Shaping a nanobody against a reverse transcriptase-like protein

The starting design is a nanobody of 116 residues that sits across helices and a neighbouring loop of its target, a reverse transcriptase-like protein from Aerococcaceae. All structures and binding effects here come from computation rather than experiment.

Target sequence: MLKIYIDAAFQSKTRTAGLAIIINDDGQQTPYKIRIEDVYDNHQAEFFALDQVLKLLEVNEQLDETLFIHSDSKIVVQSVQKSYVKEEHYREILKRILMRLEKAPLAFIKWIPEKENRGADQLAKQALHQQGKLMSWIE

Starting nanobody: EVKLVESGGGLVQPGGSLRLSCAASGSKSPFKFMGWYRQTPGKQRDLVADISSDGDTAYGDSVKGRFTISRDNTKNTVYLQMNSLKPEDTAVYYCYGFLGLRGEYWGQGTQVTVSS

A model of the two together, with the target as the first chain:
Amino acid sequence: MLKIYIDAAFQSKTRTAGLAIIINDDGQQTPYKIRIEDVYDNHQAEFFALDQVLKLLEVNEQLDETLFIHSDSKIVVQSVQKSYVKEEHYREILKRILMRLEKAPLAFIKWIPEKENRGADQLAKQALHQQGKLMSWIE
Amino acid sequence: EVKLVESGGGLVQPGGSLRLSCAASGSKSPFKFMGWYRQTPGKQRDLVADISSDGDTAYGDSVKGRFTISRDNTKNTVYLQMNSLKPEDTAVYYCYGFLGLRGEYWGQGTQVTVSS
């Protein structure tokens, strides 16, 4: 069973984002940070964080685990639960997310308040500012 | 095996109307969303409209208020009512559908030409 926390930090002036992933496996916590460019807005960055954690889990052959995914982005959580999003800029990312979630039969996504996601928030800001070790974008 | 078959394209005068249809076959599961993209030569395909299985819709900015998308899940068919057509609506219109893990599917395209 994996408890997963994601967040993103977006800088509109540079159109850059820091993505944060925290995977908790039986009390052992592993943080990941990714910095990306050419991001449309803060919501797209939150979608990218979910896309990247699912790619990471796929590479590690963990999509069949029990996954509890936590996000403070209402639009990400709602879009996944409805399998649809109106905003075109999020459409391609949502399609990739939905395709991988069909390979993850025990995956659940839940909205949490920002104050309950402070660890992921700090990691996302570190990624945005290139602090510490960054993981490369997963294709 | 999965096919999208478009109909209803053609030549129309400015201010006129057309109705496009796209029938899907070869899938027992409904598409998560279906819709229409359009393309002019030398440009990428742009979203015209799409609709989810639950009836949520999205429209490209240039067609809002003029085009209406609808869906009949029992016939696995999507329709695009195009009103107040303009010369800039001239394009090849592609039906599109997304099934999830089975991926995305495109029709062959139908030409819409808006000209005097």

Residues are numbered sequentially along each chain, not by an antibody scheme. All three binding loops, the CDRs, reach the target. In CDR1, Lys32 forms a salt bridge with target Glu102, and Phe33 lies against target Tyr84, Arg91 and Lys95. In CDR2, Asp50, Ser52, Asp56 and Ala58 gather around that same tyrosine. In CDR3, Tyr96, Phe98, Leu101 and Glu104 meet the target's helical surface from Lys95 to Lys103. Each candidate mutates the best nanobody so far, called the reference, and is compared with it.

Does Ser29Phe/Ser52Gly compromise binding relative to the starting design?

Result: No, it is a predicted improvement, and it becomes the reference. Ser52 rests against target Tyr84, whereas glycine only grazes it. Position 29 in CDR1 has no lasting target contact either way. Removing a side chain may let CDR2 settle around the tyrosine, but neither mutation can be credited alone.

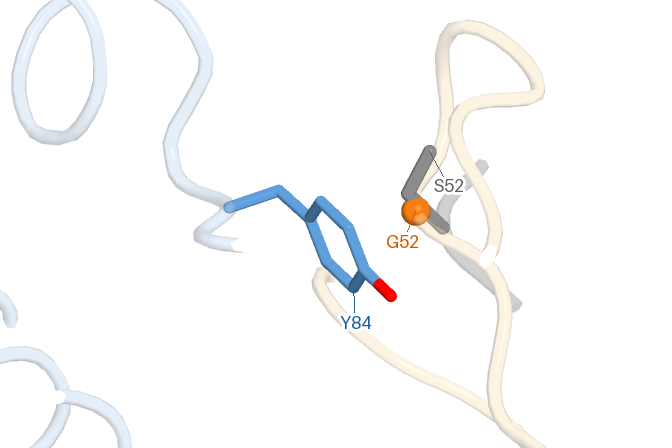
Ser52Gly beside target Tyr84, with the old side chain in gray, the new in orange and the target in blue. Dashes in these pictures mark polar contacts in a single prediction; the text goes by what most predictions agree on, which may be fewer bonds.

Is Gly52Met worth making?

Result: Probably not; binding is predicted to fall sharply. Glycine fits beside target Tyr84, but with methionine the nanobody has no reliable placement. A long side chain may simply lack room here. Gly52 stays.

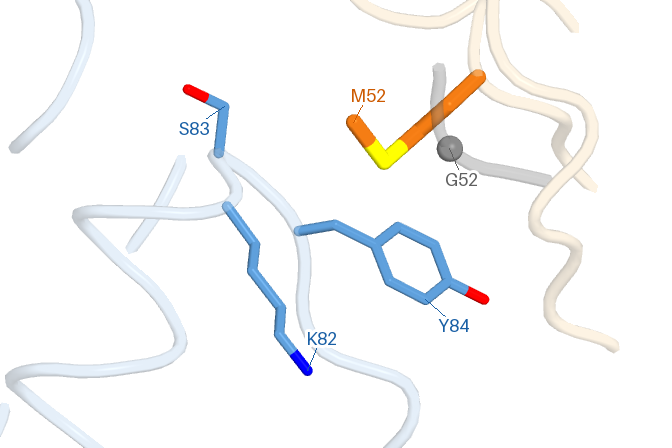
Gly52Met with target Lys82, Ser83 and Tyr84.

Does Thr57Trp/Leu101Trp/Arg102Gln give a stronger binder, a weaker binder or no change?

Result: A weaker binder is predicted, so the reference stands. Trp101 keeps leucine's backbone hydrogen bond to target Glu102 and its contact with target Glu102 and Lys103. Binder positions 57 and 102 remain at the fringe. The larger rings find no new partners, and the contacts do not explain the loss.

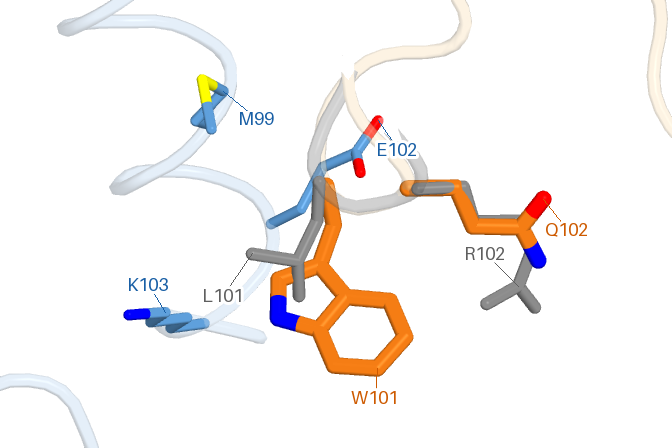
Leu101Trp/Arg102Gln with target Met99, Glu102 and Lys103.

How does Phe33Ile look for binding?

Result: Poor; modelled binding deteriorates, and the candidate is set aside. The phenylalanine ring spans target Tyr84, Arg91 and Lys95, while isoleucine reaches only Tyr84. The binder's framework Leu47 also loses contact with target Glu88. Covering less of the target plausibly accounts for the cost in this reference.

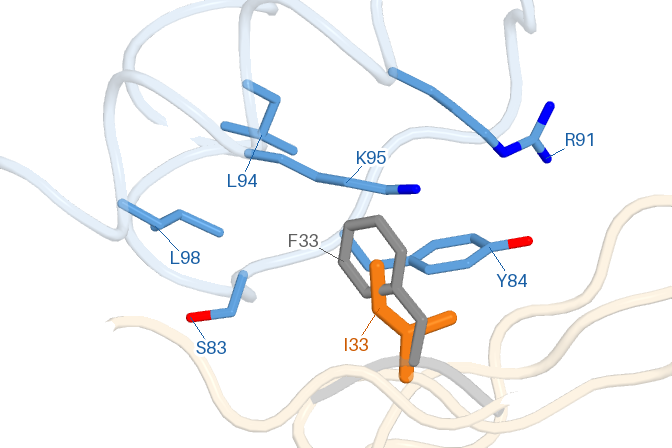
Phe33Ile among target residues including Tyr84, Arg91 and Lys95.

What is the verdict on Thr57Val/Arg102Ile?

Result: Unfavourable, with weaker binding predicted. Valine, like threonine, only brushes target Tyr84 and Lys86, and Ile102 loses arginine's faint contact with target Glu102. Both mutations replace polar groups at the interface edge with hydrocarbon, but such small contact changes leave the cause unclear. Neither is kept.

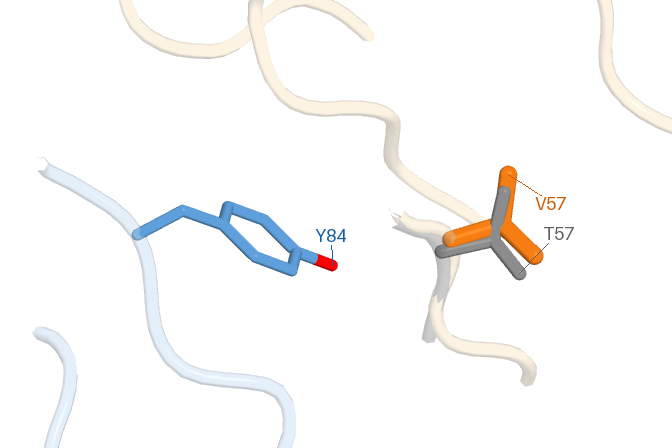
Thr57Val beside target Tyr84.

Does Asp50Ser/Tyr96Phe compromise binding relative to the reference?

Result: Yes, severely in the prediction, and both are dropped. Asp50 hydrogen-bonds to target Tyr84 and forms a salt bridge with target Arg91, while Tyr96 hydrogen-bonds to target Lys95. The candidate yields no dependable complex. Serine lacks the charge and phenylalanine the hydroxyl, so either loss could be responsible.

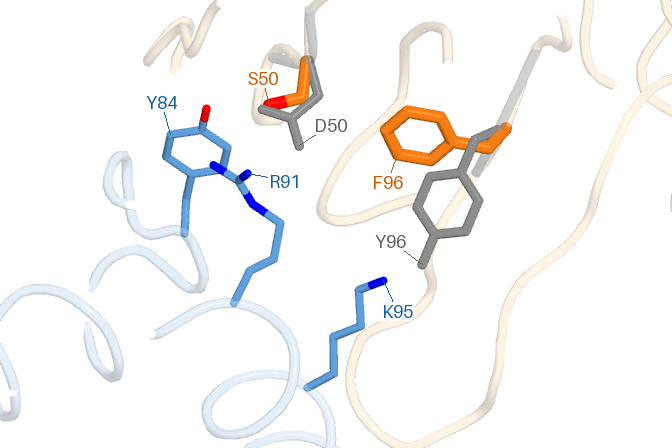
Asp50Ser/Tyr96Phe overlaid on the reference's position, with target Tyr84, Arg91 and Lys95.

Is Ser53Ile worth adopting?

Result: Probably, yes. A gain in binding is predicted, and this becomes the reference. Ser53 in CDR2 makes no persistent contact, whereas isoleucine just reaches target Lys82. It may shelter part of the lysine's hydrocarbon stem or help shape the loop, though so light a touch is thin evidence.

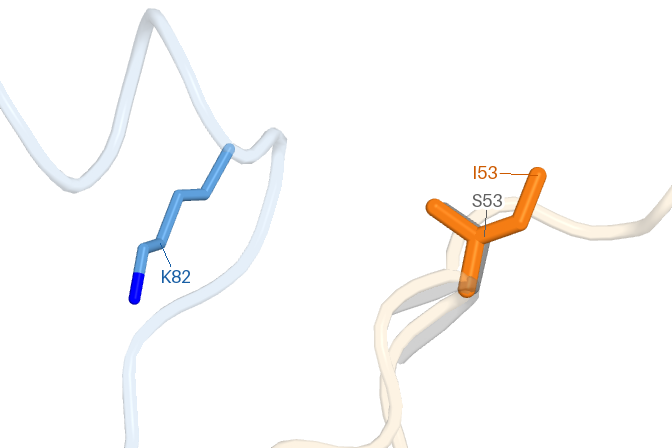
Ser53Ile beside target Lys82.

Where does Tyr96Phe/Leu101Gly belong: stronger, weaker or unchanged?

Result: Much weaker, as computed, so the reference holds. Phe96 loses the hydrogen bond to target Lys95. Gly101 gives up both the backbone hydrogen bond to target Glu102 and leucine's close fit, merely skimming target Met99 and Glu102. CDR3 appears to lose its hold at both positions.

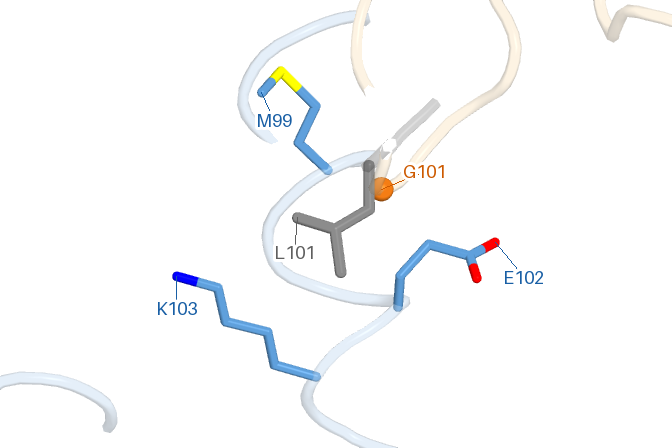
Leu101Gly with target Met99, Glu102 and Lys103.

How does binding look with Lys32Thr/Arg102Met?

Result: Very poor; predicted binding deteriorates greatly, and the pair is discarded. Lys32 lies against target Ser83 and pairs with target Glu102, whereas the short, neutral threonine meets target Tyr84. Binder position 102 has no stable contact before or after.

The whole nanobody shifts. Its Asp50 leaves target Tyr84, pairs with target Lys95 and approaches the like charge of target Glu92. Its Tyr37 gains a hydrogen bond to that glutamate, and its Leu47 leaves target Glu88. This suggests that the Lys32 salt bridge helps set the binder's orientation.

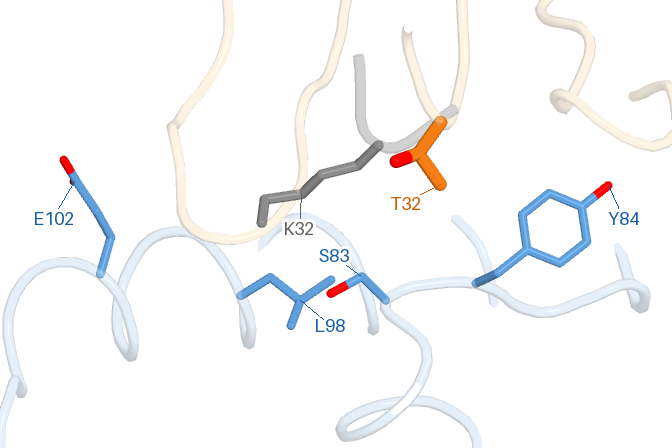
Lys32Thr with target Ser83, Tyr84, Leu98 and Glu102.

What is the verdict on Pro30Ile/Phe33Ile/Thr57Tyr?

Result: Favourable: predicted binding improves, and all three enter the reference. Ile33 again keeps only target Tyr84, and binder Leu47 again loses target Glu88. Position 30 stays out of regular contact, and Tyr57 touches target Tyr84 and Lys86 as lightly as threonine does.

The contacts do not explain the gain. Since Phe33Ile alone loses ground in an earlier reference, its value seems to depend on its neighbours. Replacing the rigid proline might, for example, let CDR1 adjust.

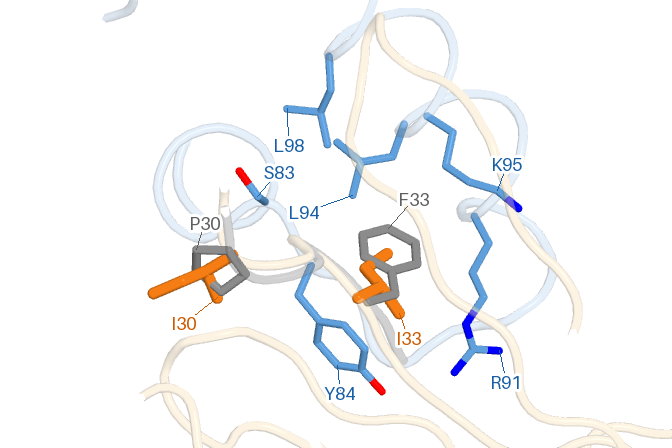
Pro30Ile/Phe33Ile with target residues including Tyr84, Arg91 and Lys95.

Does Gly52Ser/Leu101Tyr compromise binding?

Result: Yes, a large loss is predicted, and neither is kept. Ser52 regains close contact with target Tyr84. Tyr101 holds on to target Glu102 but loses target Lys103. Elsewhere, binder Glu104 settles against target Lys95, and binder Lys32 leaves target Ser83. Either mutation may disturb the fit by more than the added contacts repay.

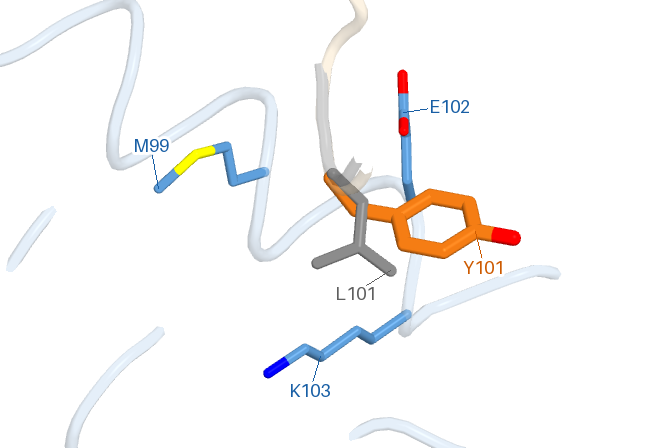
Leu101Tyr with target Met99, Glu102 and Lys103.

Would Gly52Arg be worthwhile?

Result: Probably not; binding is expected to drop steeply, so glycine stays. Its light contact with target Tyr84 gives way to a complex that cannot be modelled with confidence. As with methionine, crowding is a likely cause, and a positive charge near target Lys82 could add to it.

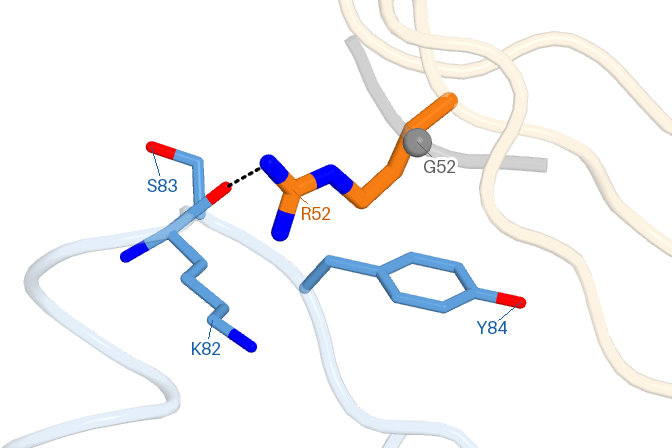
Gly52Arg with target Lys82, Ser83 and Tyr84.

Is Tyr57Thr/Leu101Tyr a stronger binder, a weaker one or the same?

Result: A far weaker binder is predicted, and the reference is retained. Position 57 still brushes target Tyr84 and Lys86, and Tyr101 preserves leucine's contacts with target Glu102 and Lys103, so the contacts offer no explanation. Leu101Tyr is suspect because it recurs in a large loss, but it is not tested alone.

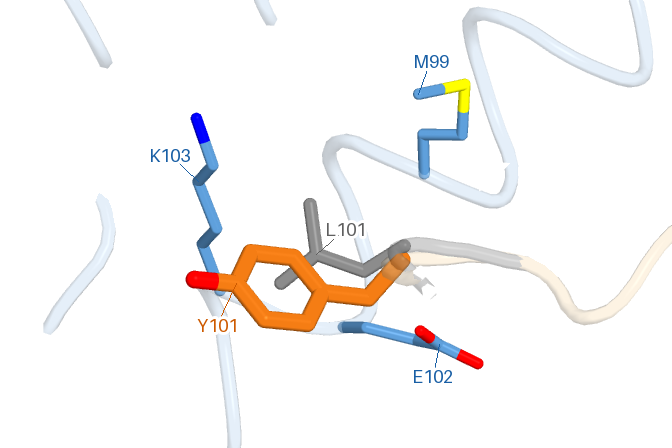
Leu101Tyr beside target Met99, Glu102 and Lys103.

How does Lys32Arg/Ala58Ser/Phe98Met look?

Result: Very poor; computed binding falls far, and none is carried forward. In the reference, Lys32 pairs with target Glu102, Ala58 meets target Tyr84 and Lys86, and Phe98 nestles among target Lys95, Leu98 and Met99. The candidate has no convincing placement. Arginine keeps the charge and methionine the hydrophobicity, so shape may matter too, though the responsible mutation is unknown.

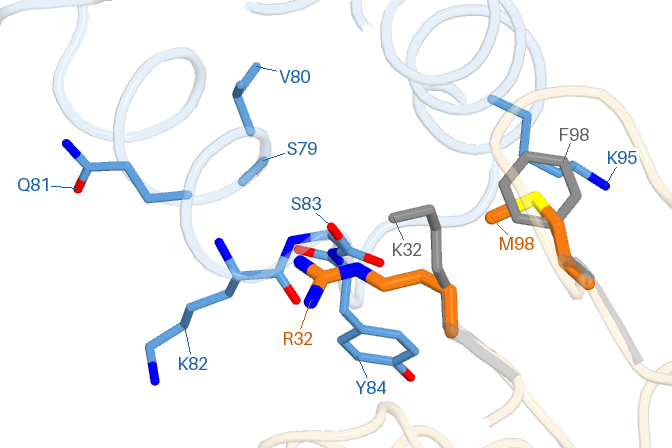
Lys32Arg/Phe98Met overlaid on the reference's position, with target residues including Ser83, Tyr84 and Lys95.

What is the verdict on Ile51Pro/Gly52Ala/Gly100Leu?

Result: Strongly unfavourable, with much weaker predicted binding. Ile51 and Gly52 skim target Tyr84, and Gly100 skims target Met99 and Glu102. After mutation, no trustworthy arrangement emerges. Adding proline and removing glycines restricts the backbone, which could distort CDR2, CDR3 or both. The reference stands.

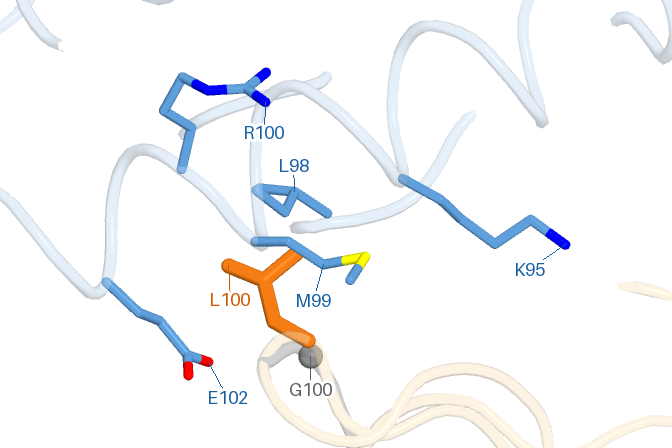
Gly100Leu overlaid on the reference's position, with target residues including Leu98, Met99 and Glu102.

Does Ile33Leu compromise binding relative to the reference?

Result: Yes, the predicted loss is large, and Ile33 stays. Both isomers rest on target Tyr84, but with leucine the adjacent binder Lys32 loses contact with target Ser83. Isoleucine branches closer to the backbone, and that shape may position this version of CDR1 better.

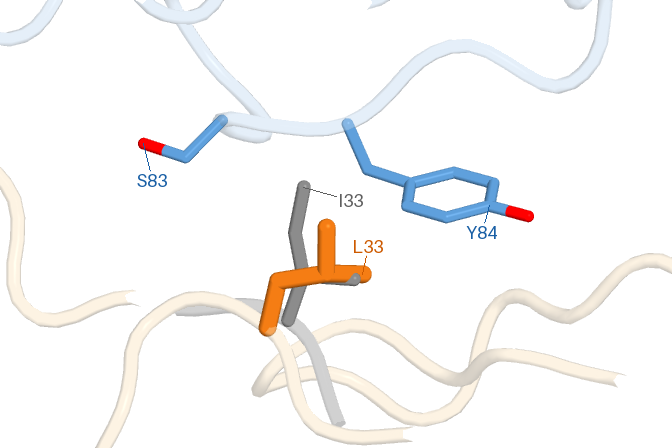
Ile33Leu with target Ser83 and Tyr84.

Is Lys32Leu/Ile33Phe/Asp56Asn worth making?

Result: Probably not; binding is predicted to fall heavily, and the candidate is dropped. Its bound position is too uncertain to assign contacts. Neutral replacements cannot preserve the salt bridges from Lys32 to target Glu102 and from Asp56 to target Lys82. These losses seem likelier causes than Phe33, which earlier references accommodate beside target Tyr84.

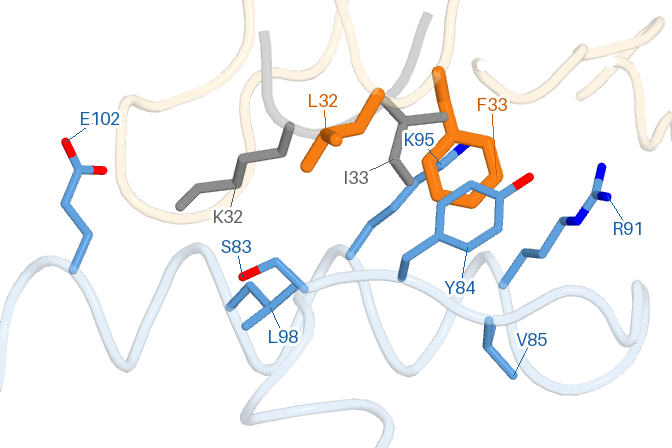
Lys32Leu/Ile33Phe with target residues including Ser83, Tyr84 and Glu102.

Does Gly52Ala/Asp54Thr/Gly100Phe sort as stronger, weaker or unchanged?

Result: Far weaker in the prediction, so the reference remains. Asp54 forms a salt bridge with target Lys82 in the reference, and threonine removes that charge. Side chains also replace the glycines bordering target Tyr84 and target Met99 and Glu102. With no reliable complex to inspect, lost attraction and crowding both remain possible.

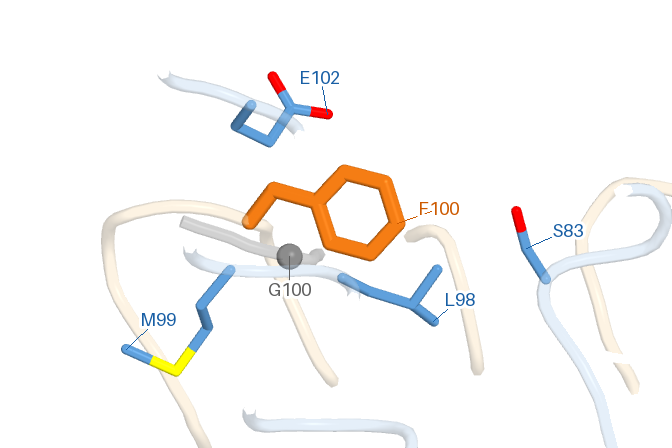
Gly100Phe with target Ser83, Leu98, Met99 and Glu102.

The best design overall carries Ser29Phe/Pro30Ile/Phe33Ile/Ser52Gly/Ser53Ile/Thr57Tyr. It is predicted to bind far better than the start, and its interface is modelled with confidence.

Final nanobody: EVKLVESGGGLVQPGGSLRLSCAASGSKFIFKIMGWYRQTPGKQRDLVADIGIDGDYAYGDSVKGRFTISRDNTKNTVYLQMNSLKPEDTAVYYCYGFLGLRGEYWGQGTQVTVSS

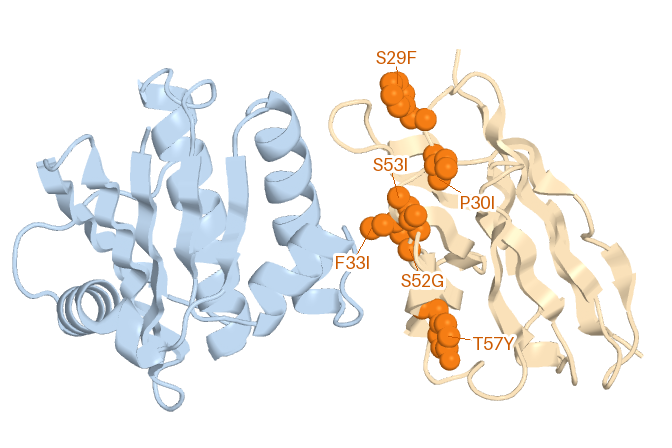
The final complex, with the target in pale blue, the binder in pale orange and side chains that differ from the start as orange spheres.

Against this target, the predictions favour a binder that surrounds target Tyr84 and complements the nearby charges. Binder Ile33, Asp50 and Asp56 lie against the tyrosine, and Asp50 and Ala58 hydrogen-bond to it, the latter through a backbone bond. Acidic side chains suit binder position 50, facing target Arg91, and positions 54 and 56, facing target Lys82. Lysine suits position 32, opposite target Glu102. Along the helix, the favoured binder meets target Lys95 with a hydroxyl at Tyr96 and a carboxylate at Glu104, covers target Leu98 and Met99 with aromatic Phe98, and sets Leu101 against target Glu102 and Lys103.

The clearest things to avoid in the binder are long side chains at 52 and leucine in place of Ile33. Evidence from combined mutations also argues against removing the salt bridges or the Tyr96 hydroxyl, adding bulk at Gly100, and replacing Leu101 with glycine or an aromatic residue. The predicted gains all come from changes in CDR1 and CDR2, mostly at the margins of the interface, that leave its salt bridges and hydrogen bonds in place.